Substitutions in a nanobody against a VRR-NUC domain-containing protein

The target is a bacterial VRR-NUC domain-containing protein.

Target sequence: MSSTPEGKVKKDIKKLLDEAGFWRAGAKQPDIPVAGSYYMPVQNGMGVIGIPDFVGVAWGGRRFDIEAKAPGEAPTPNQLKRHEEIVAAGGIVLVVDDVSKLAEFFNDHPPNEPWEPPCR

The site combines helical residues L16, D18 to A20, F106 and N107 with loops that include G21, W23, R24, P30 to A35 and N112. All structures and binding effects here are computed, not measured, and may be mistaken.

Starting nanobody: QVQLQESGGGLVEAGGSLRLSCLGSGLTFPLNLMGWFRQAPGKEREFVASISVLGVNINYADSVKGRFTISRDNAKNTVYLQMSSLKPEDTAVYYCAGVLSDREQVWGQGTQVTVSS

Predicted starting complex, target first:
Amino acid sequence: MSSTPEGKVKKDIKKLLDEAGFWRAGAKQPDIPVAGSYYMPVQNGMGVIGIPDFVGVAWGGRRFDIEAKAPGEAPTPNQLKRHEEIVAAGGIVLVVDDVSKLAEFFNDHPPNEPWEPPCR
Amino acid sequence: QVQLQESGGGLVEAGGSLRLSCLGSGLTFPLNLMGWFRQAPGKEREFVASISVLGVNINYADSVKGRFTISRDNAKNTVYLQMSSLKPEDTAVYYCAGVLSDREQVWGQGTQVTVSS
């Protein structure tokens, strides 16, 4: 898992979320305010096909999703369908094949602040 | 073992400034979230400010916004609280807190800040 290029990107995304102050669902919540909450849906064949790797809430109560990809790879057609559904409902989808781009996004749009992404 | 040690407290006149420091020791890994709380006599402990290890998640209590600034130096495992325009109601014991890898909070012993007339 972490030995594949996509698995490494996924591990790096989780590290970055934790370092940005996000809290993993199910962990004991601290007294210090968190940037947001997230979890990683289990991929066991019983869930929705193409659901992103990370699902959570930040930016003032907004649903967000992160799709991890190996460097240079694009989402599958099923993943793109899910991304369109999420965005249409007002959520945020981030496709990440390079964790440094996610770090830049957090700098530009601090997760603990309300934010309205552009409409599609 | 992670230990937090506050410093920089003291007596200061209203309108003055003070800088608190919180030095972490015992761990080689930086803490993902660090912050300041305060407790005045007879009152519940209240949140003051917090900052993530990346510095992108910064929060302030409404009562201190615009007057206090939190920052951190990860190389020194230290978090700072620059307090300006101090008021008598800021008088409290200020506690540093940090979170260990999403499992456990640690607290310092506290440093007294007293704001007079």
């Amino acid at each position: 898992m972490s030995s594949t290029p996509e698995g490494k990107v996924k591990k790096d995304i989780k590290k970055l979320l934790d370092e940005a102050g996000f809290w993993r669902a199910g962990a004991k919540q601290p007294d210090i305010p968190v940037a947001g909450s997230y979890y990683m849906p289990v991929q066991n064949g019983m869930g929705v096909i193409g659901i992103p790797d990370f699902v959570g809430v930040a930016w003032g109560g907004r649903r967000f999703d992160i799709e991890a990809k190996a460097p240079g790879e694009a989402p599958t057609p099923n993943q793109l369908k899910r991304h369109e559904e999420i965005v249409a409902a007002g959520g945020i989808v981030l496709v990440v094949d390079d964790v440094s781009k996610l770090a830049e996004f957090f700098n530009d749009h601090p997760p603990n602040e309300p934010w309205e992404p552009p409409c599609r | 073992q992670v230990q937090l040690q506050e410093s920089g407290g003291g007596l200061v006149e209203a309108g003055g400034s003070l800088r608190l420091s919180c030095l972490g020791s015992g761990l080689t890994f930086p803490l993902n979230l660090m912050g300041w709380f305060r407790q005045a006599p007879g009152k519940e402990r209240e949140f003051v400010a917090s900052i993530s290890v990346l510095g992108v998640n910064i929060n302030y209590a409404d009562s201190v916004k615009g007057r206090f600034t939190i920052s951190r130096d990860n190389a020194k495992n230290t978090v700072y609280l620059q307090m300006s325009s101090l008021k008598p109601e800021d008088t409290a014991v200020y506690y540093c807190a940090g979170v260990l890898s999403d499992r456990e909070q640690v607290w310092g012993q506290g440093t007294q800040v007293t704001v007079s007339s």

Numbering is sequential along each chain, with no antibody scheme. Each trial alters the template, meaning the best design so far, and is compared with it.

Trial 1. Carrying I to T at position 58 and N to T at position 59, the binder is predicted to bind far more weakly than the template. Both CDR2 residues originally hydrogen-bond to target N112, I58 through its backbone. The variant has no reliable pose, and the two effects cannot be separated.

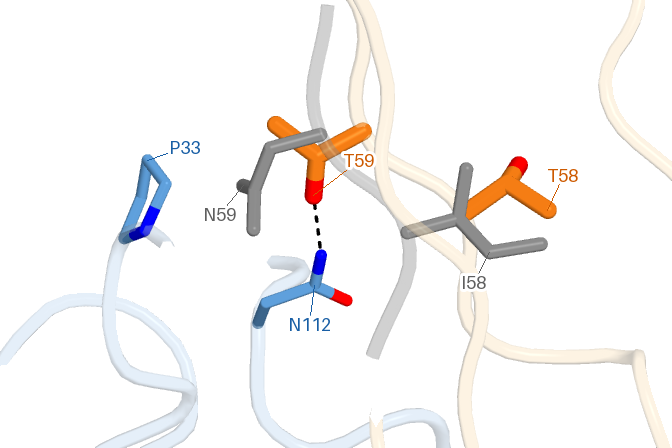
I to T at 58 and N to T at 59 near target P33 and N112, with old side chains gray, new ones orange and target residues blue. Here and below, any dashes link polar atoms that lie close in one sampled model; the discussion ignores those that don't recur across predictions.

Trial 2. I to T at position 58 alone produces far looser predicted binding. This substitution is enough to unsettle the pose in this template. Threonine can make the same backbone bond to target N112, so the contacts do not explain the loss.

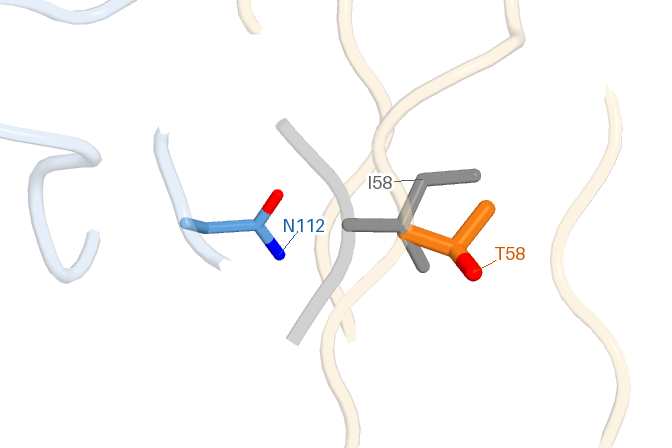
I to T at 58 near target N112.

Trial 3. With S to E at position 101, predicted binding stays about level. Neither side chain at this CDR3 position touches the target steadily, although binder V99 loses contact with target P30. The template is kept.

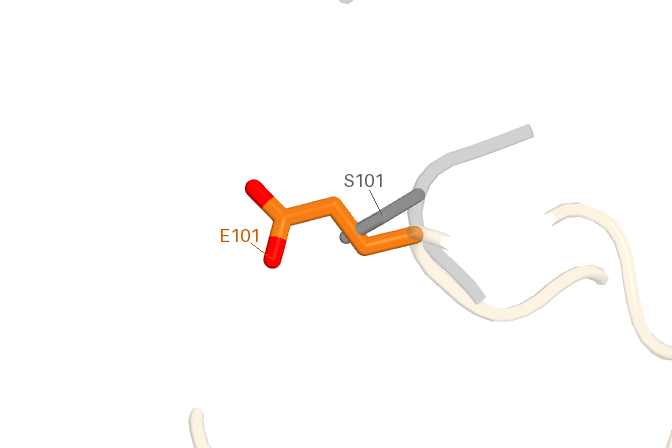
S to E at 101, with no target residue close enough to draw.

Trial 4. Carrying L to Y at position 54 and N to H at position 57, the binder forms a far weaker predicted interaction. In the template's CDR2, L54 nestles against target L16, E19 and A20 and shares a backbone hydrogen bond with E19, while N57 touches A35 and bonds to N112. No dependable pose emerges. Tyrosine may crowd the leucine's place, but either substitution could be responsible.

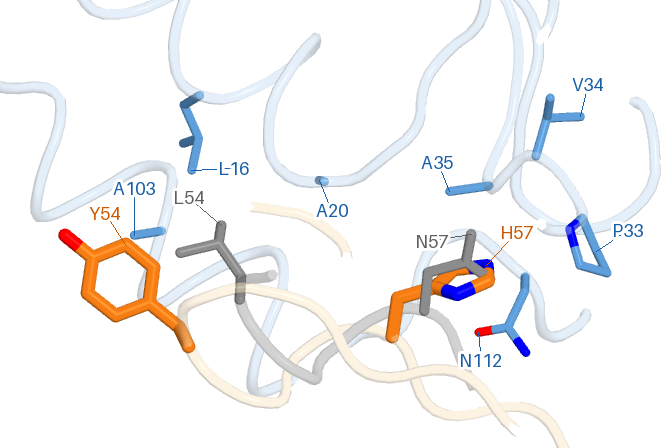
L to Y at 54 and N to H at 57 near target L16, A20, A35 and N112.

Trial 5. G to H at position 35 with N to Y at position 59 produces far looser predicted binding. Binder G35, in CDR1, only grazes target I32, and N59 bonds to target N112. The variant's placement is uncertain. A ring may not fit where glycine sat, though the change at 59 could also contribute.

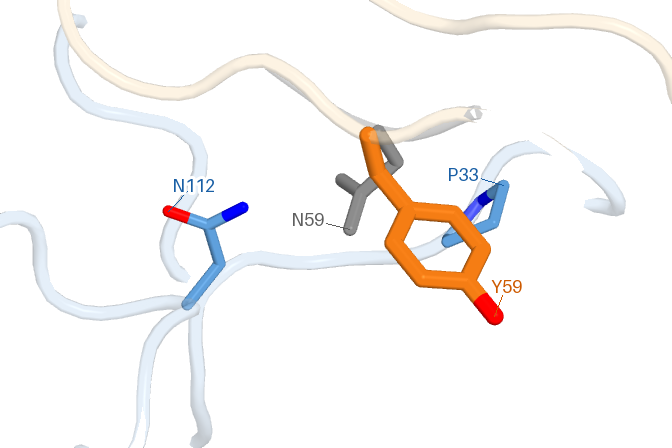
N to Y at 59 near target P33 and N112, with the variant laid onto the template's pose.

Trial 6. With Q to D at position 105, predicted binding goes down. This CDR3 glutamine lies against target P30 and D31, hydrogen-bonding to D31 and to the backbone of D31 and I32. Aspartate is shorter, lacks the amide donor and brings negative charge toward D31. That may matter in this template, but there is no trustworthy pose to confirm it.

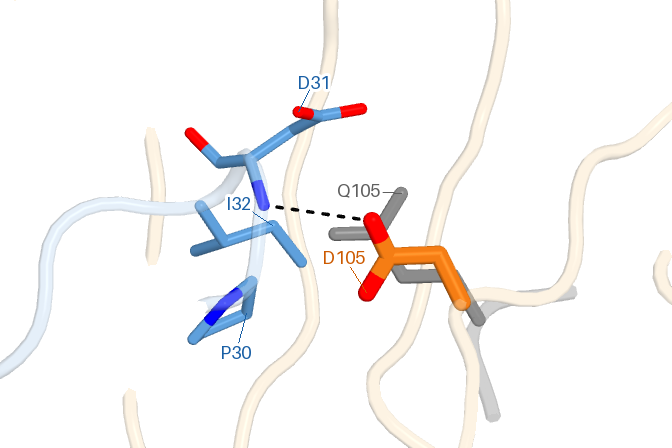
Q to D at 105 near target P30, D31 and I32.

Trial 7. Carrying S to L at position 50, the binder is expected to bind far more weakly. The CDR2 serine just brushes target I32 and P33, and the variant finds no settled pose. Light contact need not mean spare room, and leucine may simply be too large.

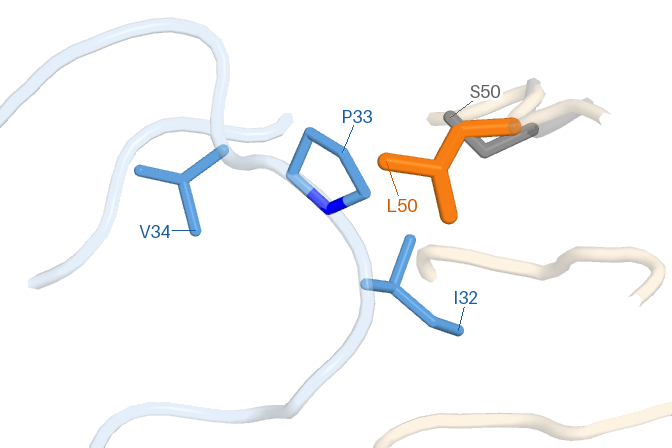
S to L at 50 near target I32, P33 and V34, with the variant laid onto the template's pose.

Trial 8. N to Y at position 57 with L to D at position 100 produces far tighter predicted binding. Where N57 reached only target A35 and N112, Y57 lies along P33, V34, A35 and N112 and hydrogen-bonds to the backbone of P33 and V34. The side-chain bonds from binder positions 57 and 59 to N112 disappear. In CDR3, L100 had no steady contact and D100 only skims target W23. A ring with a polar tip suits a nonpolar loop with exposed backbone, making tyrosine the likelier contributor, though it is not tested alone. Both substitutions enter the template.

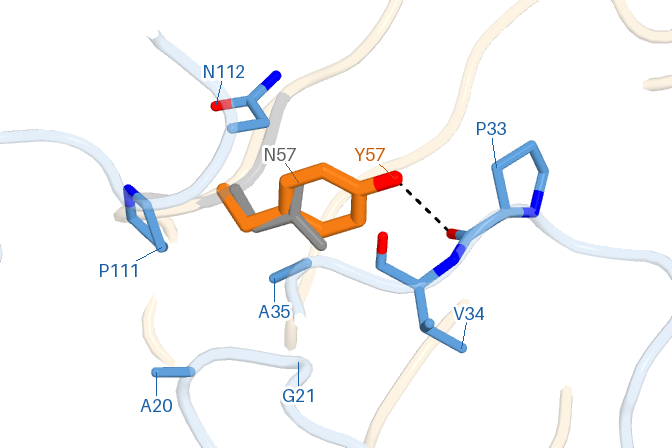
N to Y at 57 near target P33, V34, A35 and N112.

Trial 9. With G to W at position 98 and Q to I at position 105, predicted binding falls sharply. Binder G98 sits at the edge of contact with target I32, and Q105 hydrogen-bonds to the D31 and I32 stretch. The variant cannot be placed reliably. Tryptophan adds great bulk and isoleucine has no side-chain hydrogen bonding, so either could be costly.

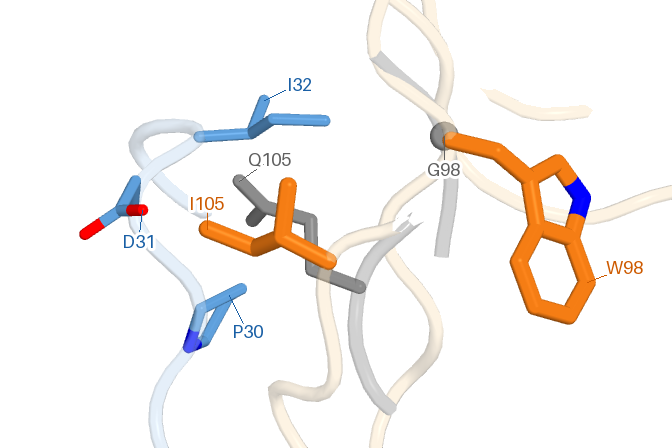
G to W at 98 and Q to I at 105 near target P30, D31 and I32, with the variant laid onto the template's pose.

Trial 10. Carrying L to M at position 33 and Y to F at position 57, the binder forms a weaker predicted interaction. F57 keeps the tyrosine's packing but, lacking a hydroxyl, loses the bonds to the backbone of target P33 and V34. In CDR1, M33 retains the leucine's contacts with target G21 and I32 but misses W23. Both losses plausibly count.

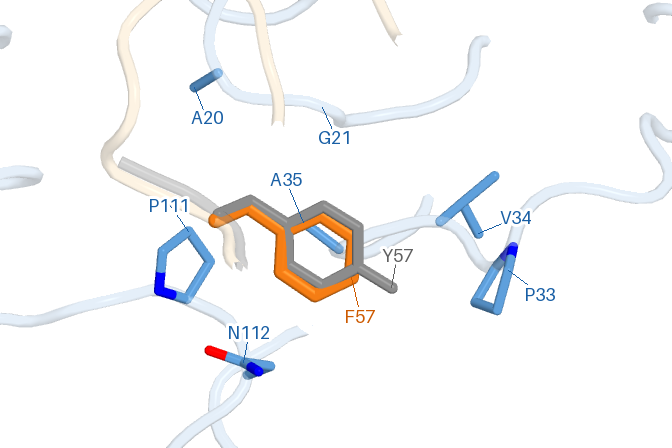
Y to F at 57 near target P33, V34, A35 and N112.

Trial 11. V to L at position 53 with I to T at position 58 produces tighter predicted binding. Binder V53 rests against target E19 in this template, and L53 does so while also making a backbone hydrogen bond to it. T58 keeps the backbone bond to target N112. The threonine that was so damaging in trial 2 is accepted here, perhaps because neighboring Y57 now steadies the loop. Neither substitution can take sole credit, and both are carried forward.

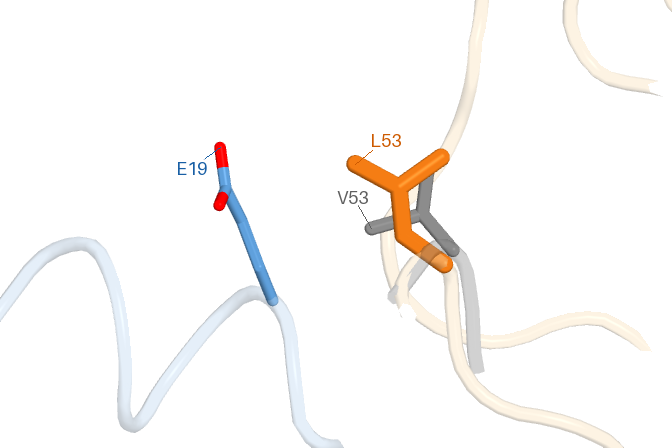
V to L at 53 near target E19.

Trial 12. With V to A at position 99, predicted binding goes up. In CDR3, valine touched target W23 and P30. Alanine keeps only W23, and binder Q105 gains contact with P30. The smaller side chain may let the loop settle more closely. A99 joins the template.

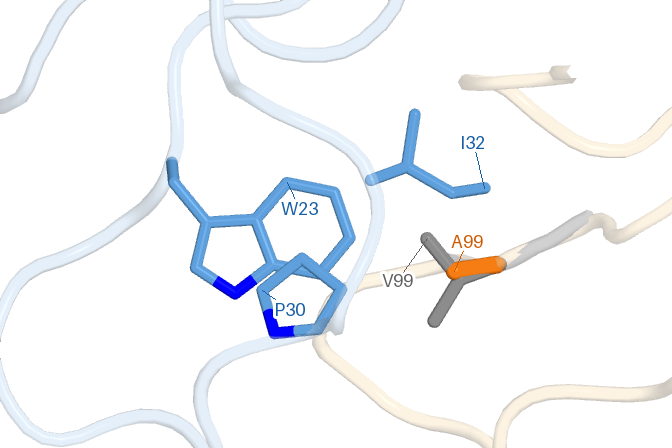
V to A at 99 near target W23, P30 and I32.

Trial 13. Carrying S to E at position 101, the binder roughly matches the template in predicted strength. Binder S101 now touches target W23. Glutamate instead lies against R24 and A27 and forms salt bridges with K14 and R24. However, it comes close to the like-charged target D18, and binder D102 loses its own bridge to R24. These effects seem to cancel, and serine stays.

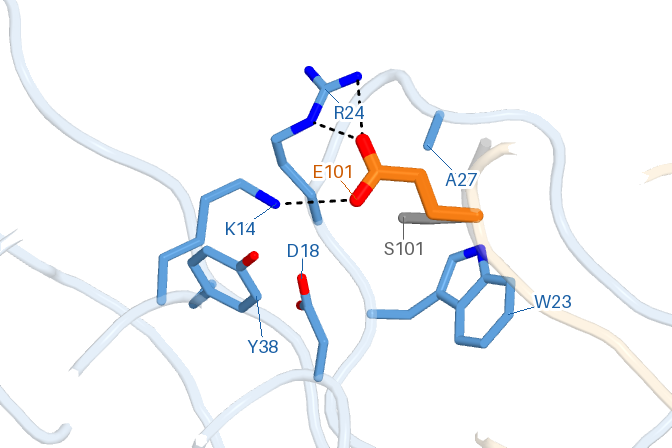
S to E at 101 near target K14, D18, W23, R24 and A27.

Trial 14. S to R at position 52 with V to A at position 56 produces far looser predicted binding. R52 keeps the serine's contact and hydrogen bond with target A20 and extends to G21, A35 and N112. A56 loses the valine's hold on target A20, F106 and N107, and binder Y57 comes away from P33 and V34. New contacts from binder N32, L33 and S101 do not compensate. Arginine may displace the tyrosine while alanine leaves a nonpolar patch uncovered.

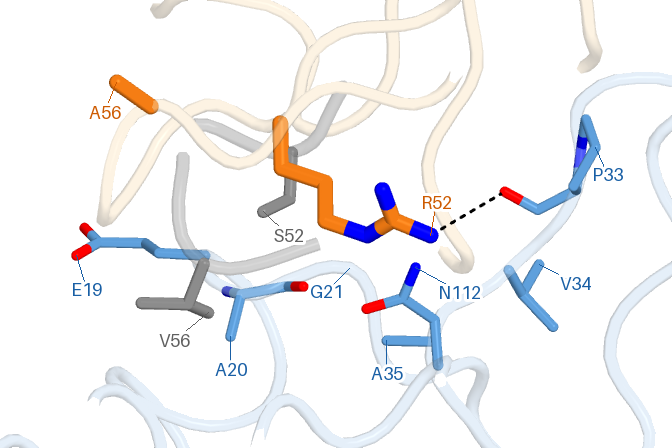
S to R at 52 and V to A at 56 near target A20, G21, P33, V34, A35 and N112.

Trial 15. With T to D at position 28, predicted binding is essentially unchanged. Neither residue at this CDR1 position holds a target contact, and binder N32 newly touching target E19 brings no clear benefit. The template stands.

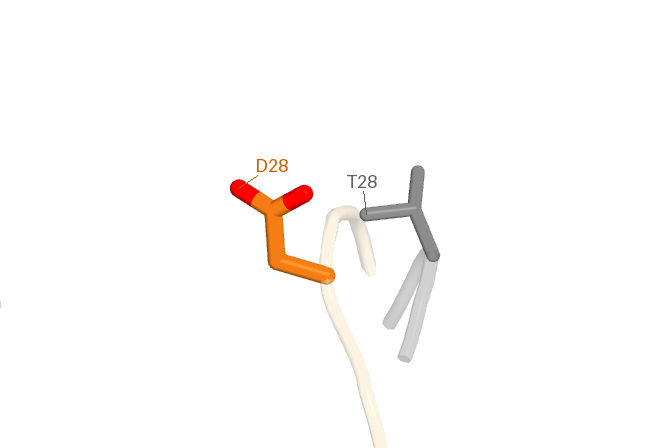
T to D at 28, with no target residue close enough to draw.

Trial 16. Carrying S to E at position 101 and Q to D at position 105, the binder forms a predicted interaction about equal to the template's. E101 again bridges target K14 and R24, near D18, at the expense of binder D102's bridge. D105 keeps contact with target P30 and a bond to the D31 backbone, but trades the side-chain bond to D31 for a nearby like charge. Binder E104 gains contact with target K28. The cost of aspartate seen in trial 6 evidently depends on context. Neither substitution is kept.

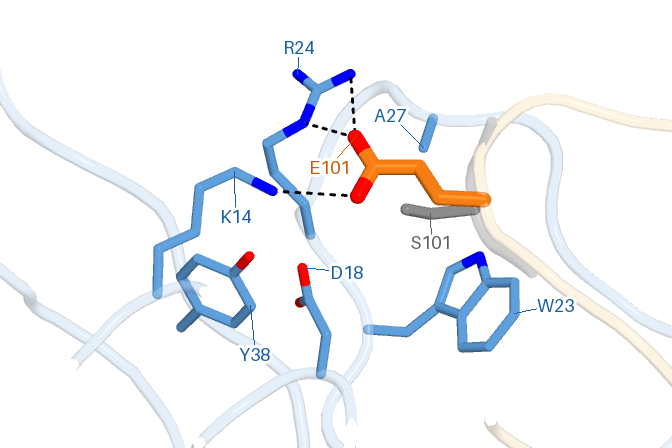
S to E at 101 near target K14, D18, W23, R24 and A27.

The best design is the one from trial 12, with L53, Y57, T58, A99 and D100. Its interface is modelled with confidence, and it is predicted to bind far better than the starting nanobody.

Final nanobody: QVQLQESGGGLVEAGGSLRLSCLGSGLTFPLNLMGWFRQAPGKEREFVASISLLGVYTNYADSVKGRFTISRDNAKNTVYLQMSSLKPEDTAVYYCAGADSDREQVWGQGTQVTVSS

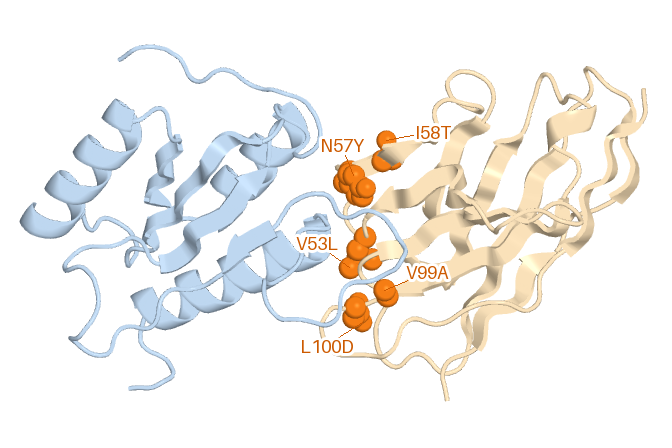
The final complex, with the target pale blue, the binder pale orange and side chains that differ from the start as orange spheres.

The predictions favor a binder that covers the target's nonpolar surfaces while hydrogen-bonding to its backbone. In CDR2, that means leucines at 53 and 54 against target E19, valine at 56 against A20, F106 and N107, and tyrosine at 57 along P33 to A35, with the backbone of 58 bonded to N112. Binder L33, F37 and F47 cover the region around target I32 and P33. In CDR3, the predictions favor a small alanine at 99 beside target W23, and retain glutamine at 105 against D31, with acidic D102 and E104 pairing with target R24 and K28.

They disfavor leucine at binder position 50 and, less certainly because the substitutions come in pairs, bulk at 35, 52, 54 and 98, a smaller residue at 56 or loss of the hydroxyl at 57. Added acid at 28 or 101 brings no predicted gain, and the effects of T58 and D105 vary with the rest of the binder.